The target is the nickel-type superoxide dismutase maturation protease from Streptomyces. The site is a surface formed mostly by strands, together with a loop near the amino terminus, and an 86-residue minibinder meets it with two helices.

Target sequence: MVDQGREPTAMFGVAEVTGLSMVPTLLHRDQLLVHYGVEPRAGDVAVLRHPLQQDLLIVKRLVERRDGGWWVLGDNQDAEVTDSRAFGVVPCELVLGRVRARYRPIVAGRQRSIGVVLSWLVSAVRPVLSDRSVSRRLRAR

Starting binder sequence: NEAKEELKEQKKTAYNFIKDLEKNIKFNEKKLARLEAKGGSPEDKKAIRKTKFLILTMKTKLPDAKVENKIYKAIFKILGIKDENQ

A model of the two together, with the target as the first chain:
């Protein structure tokens, strides 16, 4: 029997950040490694469908569970409100995947040293951690 | 005791992340081989580029995930928590 490489139940994809709502955690044009099919937890950064425009994908931090869904906020305190403060609770089925890492392109013209390349590789490594203290500060606002 | 259970859950999550990465790398390498054999339509070429980038991203993250798991193993050893070979 030939193993056809069965599709994993948990899958990864790459998504690109547009906009500034997750600054400084994520910057415009960051490439994200998204981990689908896993249960998200409070503090995670997640890709989700906008609850009022479900063909639109957005990236927000899961702050807390509410009414069978998630209260989600952007990390950028200076940005226009584009999260649960505007559209309310996000049903759990609209939370598609957990952001596990970001990959940030090297700035052109700065790749003349091994130090810059190594710095880029290290900076691409940082996972977006569950940080309940960030979630608390966002809610207190 | 609750702190120990939280650490065990965190270590399990770190271990599962490694396993999910390894499975997905293998799956996508097979997918890439099929796409490359299929041909060069514009849609196929776009899928090849996307699949290559996804594989690269996962392979780049895998060493970091393994380091994180090693850190949990070290913490478990210091605290005397039984290591279940994850």
């Amino acid at each position: 029997m030939v193993d056809q490489g069965r599709e994993p139940t948990a899958m990864f994809g790459v998504a690109e950040v547009t906009g500034l709502s997750m600054v400084p955690t994520l910057l415009h044009r960051d490439q994200l490694l998204v981990h689908y099919g896993v249960e998200p937890r409070a503090g995670d950064v997640a890709v989700l469908r906008h609850p009022l425009q479900q063909d639109l994908l957005i990236v927000k931090r899961l702050v807390e569970r509410r009414d069978g869904g998630w209260w989600v906020l952007g990390d950028n305190q200076d940005a226009e409100v584009t999260d649960s403060r505007a559209f309310g609770v996000v049903p759990c089925e609209l939370v598609l995947g957990r952001v596990r890492a970001r990959y940030r392109p090297i700035v052109a013209g700065r790749q003349r040293s091994i130090g810059v390349v190594l710095s880029w590789l290290v900076s691409a490594v940082r996972p977006v951690l569950s940080d309940r203290s960030v979630s608390r500060r966002l809610r207190a606002r | 005791n609750e702190a120990k259970e939280e650490l065990k859950e965190q270590k399990k999550t770190a271990y599962n992340f490694i396993k999910d990465l390894e499975k997905n790398i293998k799956f996508n390498e097979k997918k890439l081989a099929r796409l490359e054999a299929k041909g060069g339509s514009p849609e196929d070429k776009k899928a090849i580029r996307k699949t290559k980038f996804l594989i690269l991203t996962m392979k780049t993250k895998l060493p970091d995930a393994k380091v994180e798991n090693k850190i949990y193993k070290a913490i478990f050893k210091i605290l005397g928590i039984k290591d279940e070979n994850q």

All structures and binding outcomes described here come from computation, not experiment.

In the starting design, the target's Phe12 is surrounded by binder residues Phe17, Asp20, Leu21 and Asn24 from the first helix and Leu54 and Met58 from the second. The binder's Phe53 lies by the target's Val14, and its Thr57 and Lys61 touch the target's Leu33. Each variant is built on, and compared with, the best design so far, and all changes are to the binder.

Changing Asn24 to Glu and Gly80 to Tyr moves predicted binding downward. Asn24 hydrogen-bonds to the target backbone at Ala10 and Phe12, whereas Gly80 sits in a loop without a steady contact. The longer glutamate may fit poorly, but the variant cannot be placed reliably and the two effects are not separated.

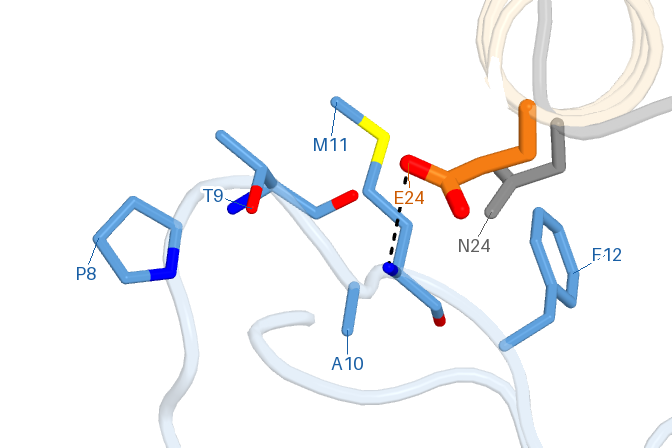
Asn24 to Glu is shown beside target Pro8, Ala10, Met11 and Phe12, with the old side chain gray, the new one orange and the target residues blue. Each close-up shows one of several predicted models, with close polar atoms joined by dashes; only those that persist from model to model count as bonds in the text.

A variant with Phe17 to Val and Phe53 to His is expected to come out far behind the starting design. Phe17 rests against the target's Phe12, His35 and Arg100, and Phe53 against the target's Val14, Gln31 and Tyr103. Both replacements offer less nonpolar surface, which may be why no dependable complex emerges.

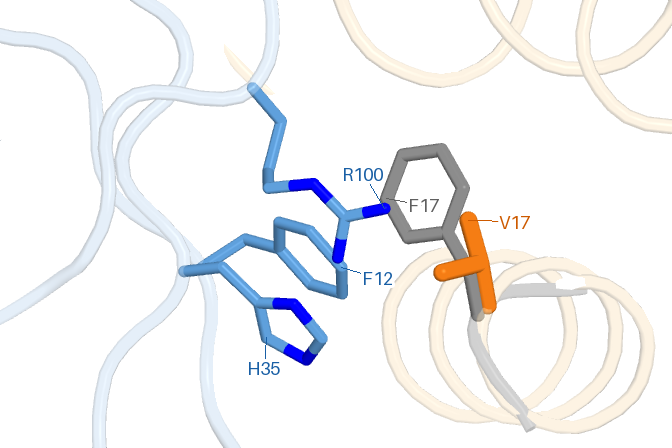
Phe17 to Val is laid onto the earlier pose, near target Phe12, His35 and Arg100.

Asp20 to Ile with Asn24 to Met looks, in the model, like a large step backward. Asp20 hydrogen-bonds to the target's His35, and Asn24 to the target backbone. Neither nonpolar replacement can reproduce those bonds, a plausible reason why the binder no longer finds a clear position.

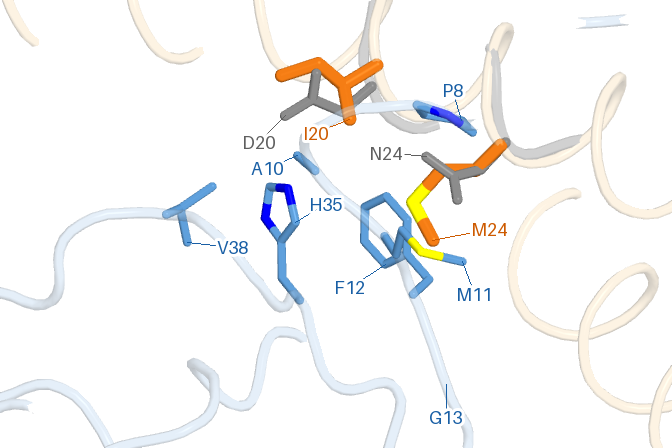
Asp20 to Ile and Asn24 to Met are overlaid on the earlier pose, by target Ala10, Phe12 and His35.

For Met58 to Glu, the computed interface is much weaker. Methionine lies against the target's Phe12, so this single change probably puts a charge where the aromatic ring needs a nonpolar neighbor. The new contacts cannot be assigned reliably.

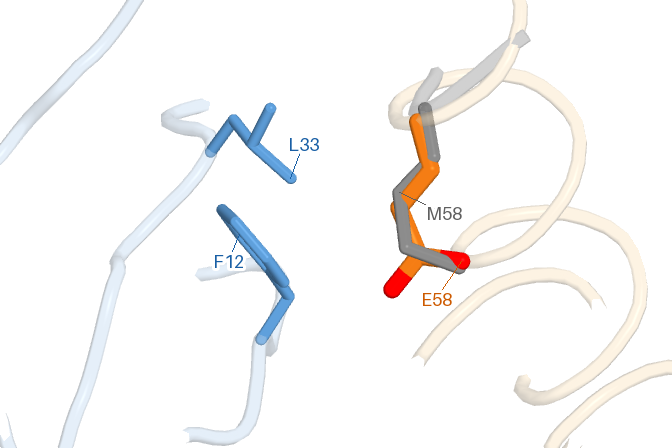
Met58 to Glu is laid onto the earlier pose, beside target Phe12 and Leu33.

The predicted effect of Phe17 to Glu with Phe53 to Asn is strongly detrimental. Each helix loses a ring, one beside the target's Phe12 and the other beside its Val14 and Tyr103. Polar side chains presumably cover these surfaces poorly, and the binder's placement becomes uncertain.

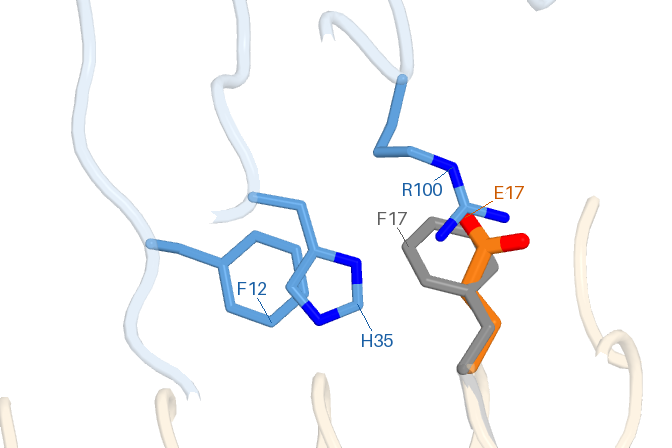
Phe17 to Glu is overlaid on the earlier pose, with target Phe12, His35 and Arg100.

Leu21 to Gly with Lys30 to Arg seems to hurt modelled binding badly. Leu21 touches the target's Phe12, while Lys30, farther along the helix, has no lasting contact. Glycine removes the contacting side chain and tends to destabilize helices, making it the likelier cause, though there is no trustworthy complex to inspect.

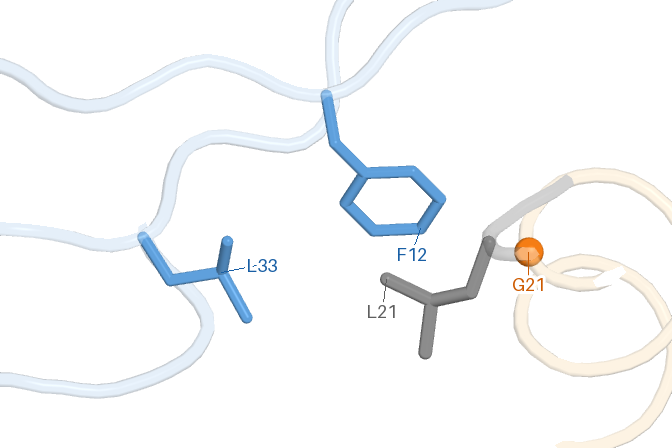
Leu21 to Gly is shown near target Phe12 and Leu33.

Changing Leu21 to Phe alone sends predicted binding sharply downward. The side chain facing the target's Phe12 remains nonpolar, yet the binder has no settled position. The space that holds leucine may be too tight for a rigid ring.

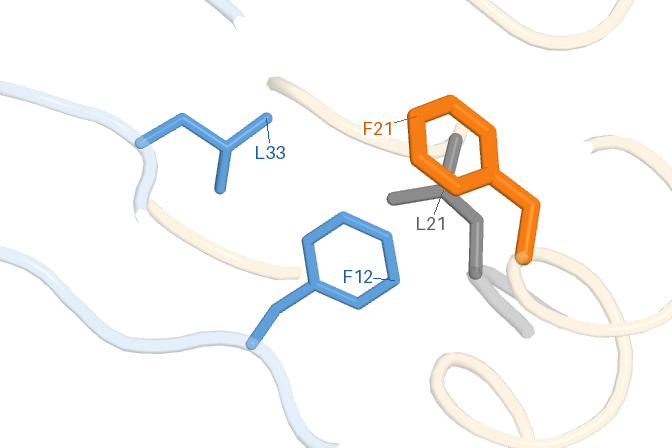
Leu21 to Phe is shown beside target Phe12 and Leu33.

Asn24 to Leu with Lys61 to Ala is expected to fall far behind the starting design. Leucine cannot make the asparagine's hydrogen bonds to the target backbone, and alanine lacks the long chain with which Lys61 reaches the target's Leu33. Either loss could contribute to the poorly defined complex.

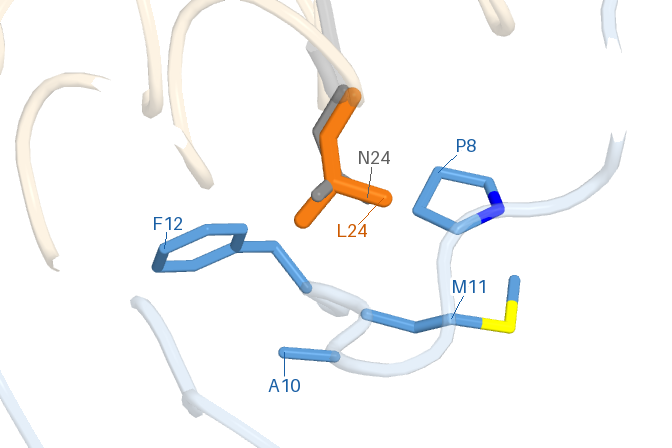
Asn24 to Leu is laid onto the earlier pose, by target Pro8, Ala10, Met11 and Phe12.

Glu9 to Arg looks about even with the starting design in predicted binding. Glu9, early in the first helix, only grazes the target's Arg41. Arginine makes fuller contact but brings like charges together, and the binder's Phe53 loses touch with the target's Tyr103. These effects may cancel, and the change is not kept.

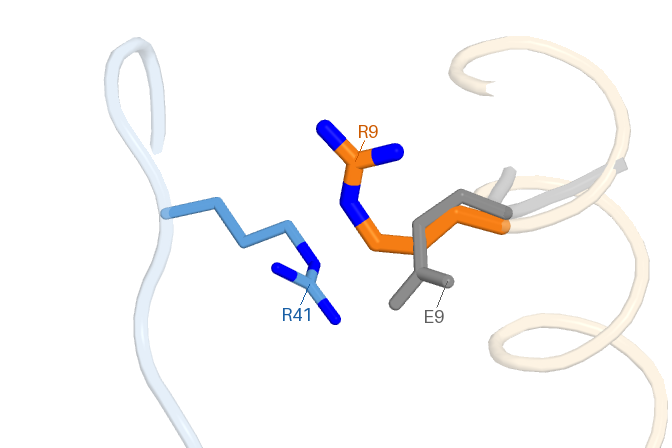
Glu9 to Arg is shown at target Arg41, with the old binder laid onto the new pose.

With Leu21 to Val and Met58 to Tyr, the modelled interface is far weaker. The original residues meet the target's Phe12 from different helices. Shortening one and enlarging the other probably spoils the fit around that ring, although the new arrangement is unresolved.

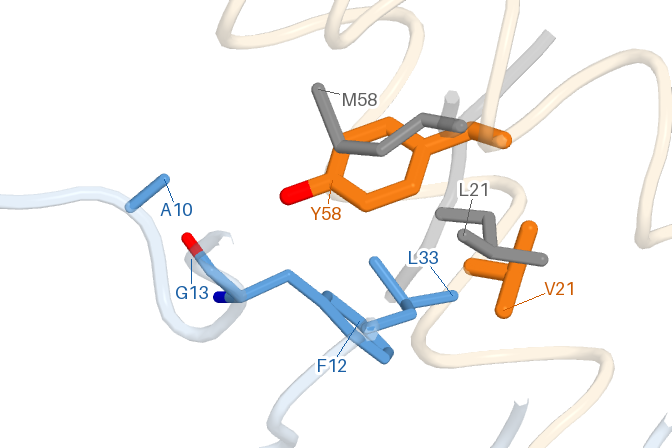
Leu21 to Val and Met58 to Tyr are shown with target Ala10, Phe12, Gly13 and Leu33.

The computed effect of Asn24 to Asp is roughly neutral. Aspartate retains a hydrogen bond to the backbone of the target's Phe12, but loses the bond to its Ala10 and the contact with its Pro8. The binder shifts, bringing its Asp20 and Lys23 against the target's Met11, which may compensate. The starting design remains the best so far.

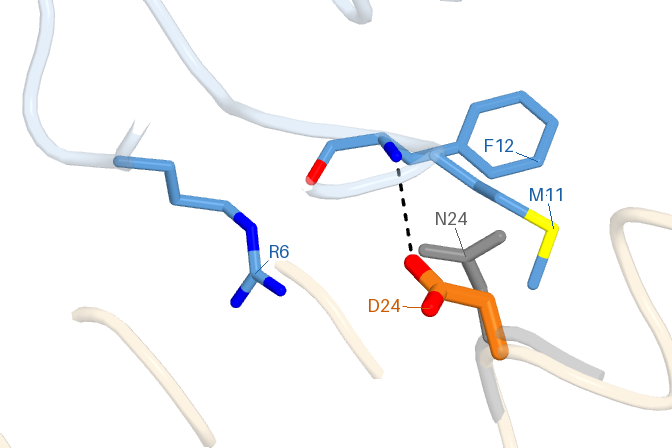
Asn24 to Asp is shown near target Arg6, Met11 and Phe12, with the old binder laid onto the new pose.

Thr57 to Phe seems to help predicted binding greatly. From the second helix, threonine reaches only the target's Leu33. Phenylalanine keeps that contact and adds the target's Gln31, Leu32, Ala101, Arg102, Tyr103 and Val125, apparently filling a largely nonpolar hollow among the strands. This variant becomes the best design so far.

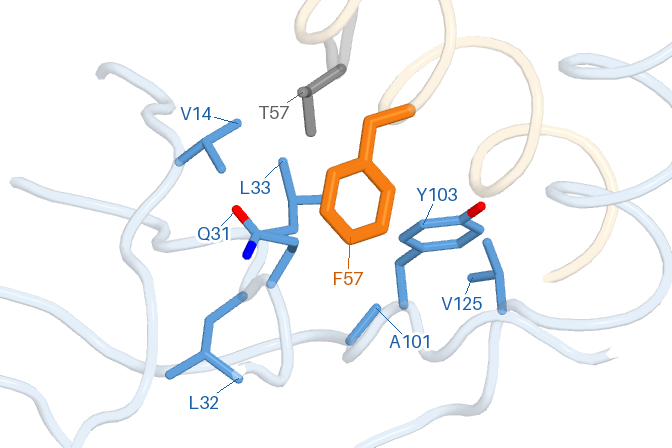
Thr57 to Phe is shown among target Gln31, Leu32, Leu33, Ala101, Tyr103 and Val125.

Changing Leu21 to Ile and Phe57 to Asn moves computed binding steeply downward. The small, polar asparagine is unlikely to replace the ring's broad contact with the target strands, and isoleucine branches differently from leucine beside the target's Phe12. No reliable placement is found, and both changes may contribute.

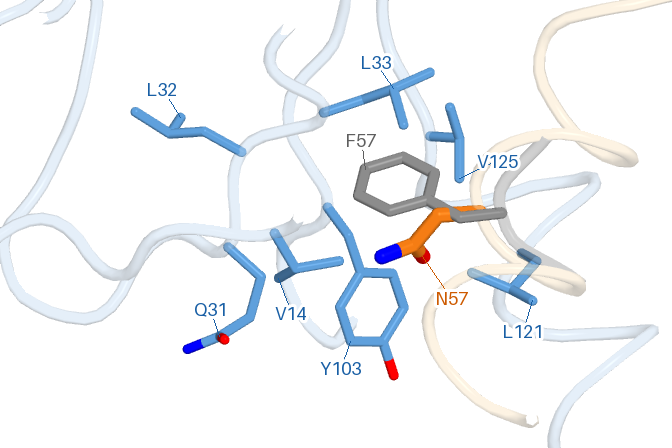
Phe57 to Asn is overlaid on the earlier pose, near target Gln31, Leu33, Tyr103 and Val125.

Asp20 to Ser with Phe57 to Ile is predicted to finish far behind the best design so far. Serine may be too short to keep the hydrogen bond to the target's His35, and isoleucine, though nonpolar, lacks the ring's reach across the strands. The geometry of this complex is uncertain.

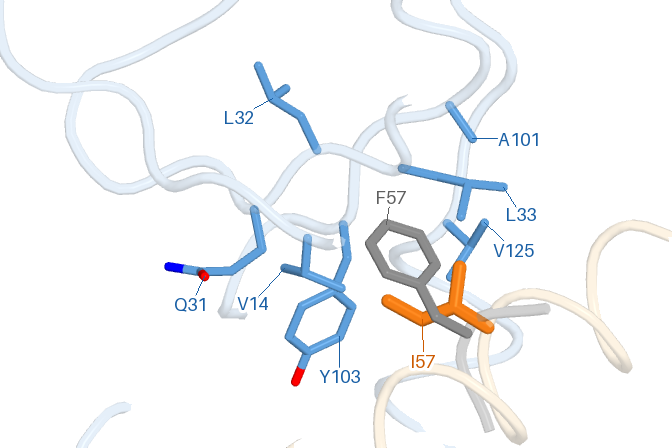
Phe57 to Ile is shown with target Gln31, Leu33, Ala101, Tyr103 and Val125.

Phe17 to Leu with Asp64 to Met looks like an improvement in the model. Leu17 gives up the target's His35 but still touches its Phe12 and Arg100. On the second helix, Met64 makes a nonpolar contact with the target's Val125, where aspartate had no steady partner. The binder's Lys61 also gains contact with the target's Arg100 and a hydrogen bond to its backbone. The gain cannot be assigned to either change, and both are carried forward.

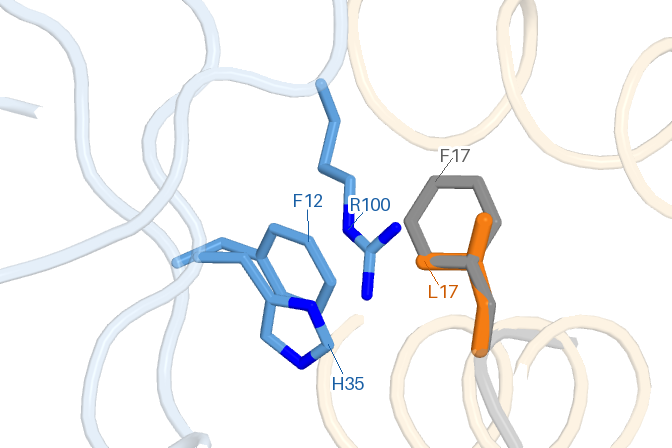
Phe17 to Leu is shown beside target Phe12, His35 and Arg100.

For Glu9 to Asp with Phe53 to Met, the predicted interface is weaker. Asp9 turns a glancing contact with the target's Arg41 into a salt bridge, but Met53 keeps only the target's Gln31, losing its Val14 and Tyr103. Losing the ring seems to outweigh the new charge pair, even though the binder's Phe57 now reaches the target's Val14. Neither change is kept.

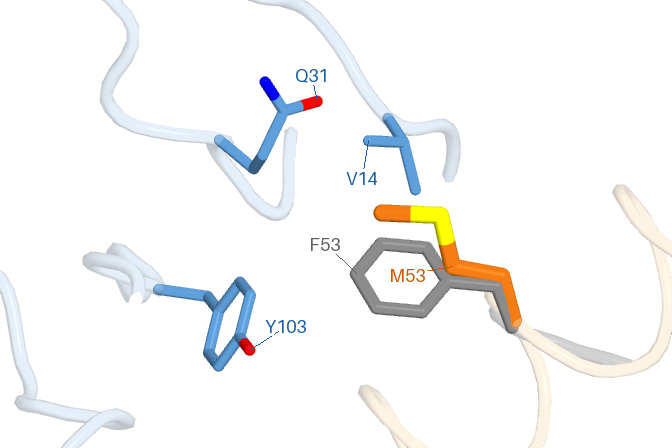
Phe53 to Met is shown near target Val14, Gln31 and Tyr103.

The modelled effect of Phe53 to Asp with Leu54 to Arg is severely detrimental. The original pair covers the target's Phe12, Gly13, Val14 and Tyr103. Charged groups would probably be costly to bury against this mostly nonpolar patch, and no convincing complex is obtained.

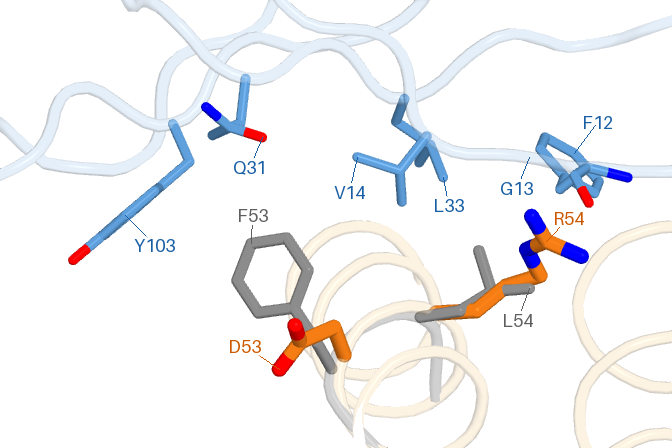
Phe53 to Asp and Leu54 to Arg are laid onto the earlier pose, by target Phe12, Gly13, Val14 and Tyr103.

Gln10 to Asp with Lys61 to Val seems to help computed binding. Gln10, on the first helix, has no steady contact, whereas aspartate forms salt bridges with the target's Arg41 and Arg132. Val61 stays against the target's Leu33 and trades the interactions with its Arg100 for contact with its Ala101. Elsewhere, the binder's Asn24 and Leu54 lose the target's Met11 and Val14, respectively. Charge pairing and compact nonpolar contact may both contribute, and both changes are kept.

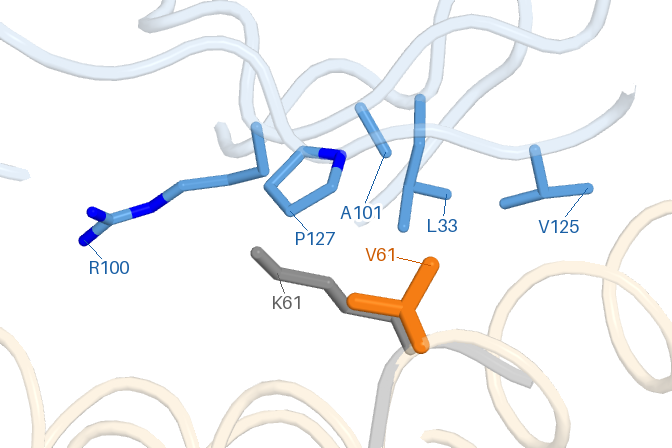
Lys61 to Val is shown with target Leu33, Arg100, Ala101, Val125 and Pro127.

The best design overall carries Gln10 to Asp, Phe17 to Leu, Thr57 to Phe, Lys61 to Val and Asp64 to Met. Its interface is modelled with confidence, and it is predicted to bind far better than the starting design.

Final binder sequence: NEAKEELKEDKKTAYNLIKDLEKNIKFNEKKLARLEAKGGSPEDKKAIRKTKFLILFMKTVLPMAKVENKIYKAIFKILGIKDENQ

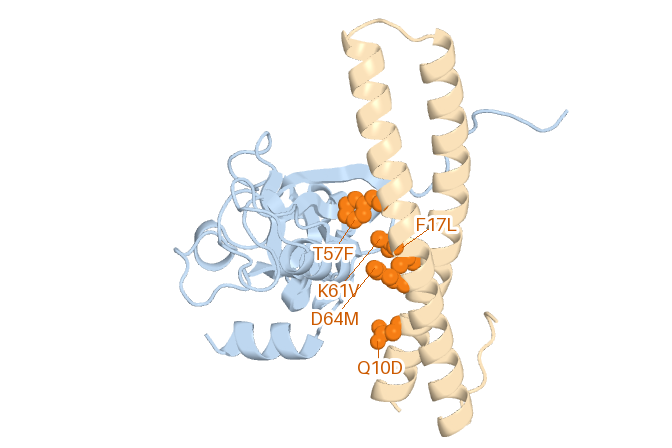
The whole final complex has the target in pale blue and the binder in pale orange, with side chains that differ from the start as orange spheres.

The predictions favor a binder that encloses the target's Phe12 and covers the neighboring strands with nonpolar side chains. The clearest preference is for phenylalanine at binder position 57, among the target's Leu33, Ala101 and Tyr103. Around the target's Phe12, the favored binder has leucine at 17, 21 and 54 and methionine at 58, with phenylalanine at 53 covering the target's Val14 and Tyr103. Binder positions 20 and 24 suit short hydrogen-bonding side chains: aspartate at 20, and asparagine or aspartate at 24. The binder's Asp10, facing the target's arginines, and its nonpolar Val61 and Met64 are also favored, although they, like Leu17, are supported only by paired changes.

The single changes argue against a negative charge at binder position 58 and a bulky ring at 21. Less directly, the paired changes argue against giving up the rings at 53 and 57, shrinking 21, making 20 or 24 nonpolar, or placing charges at 17, 53 or 54.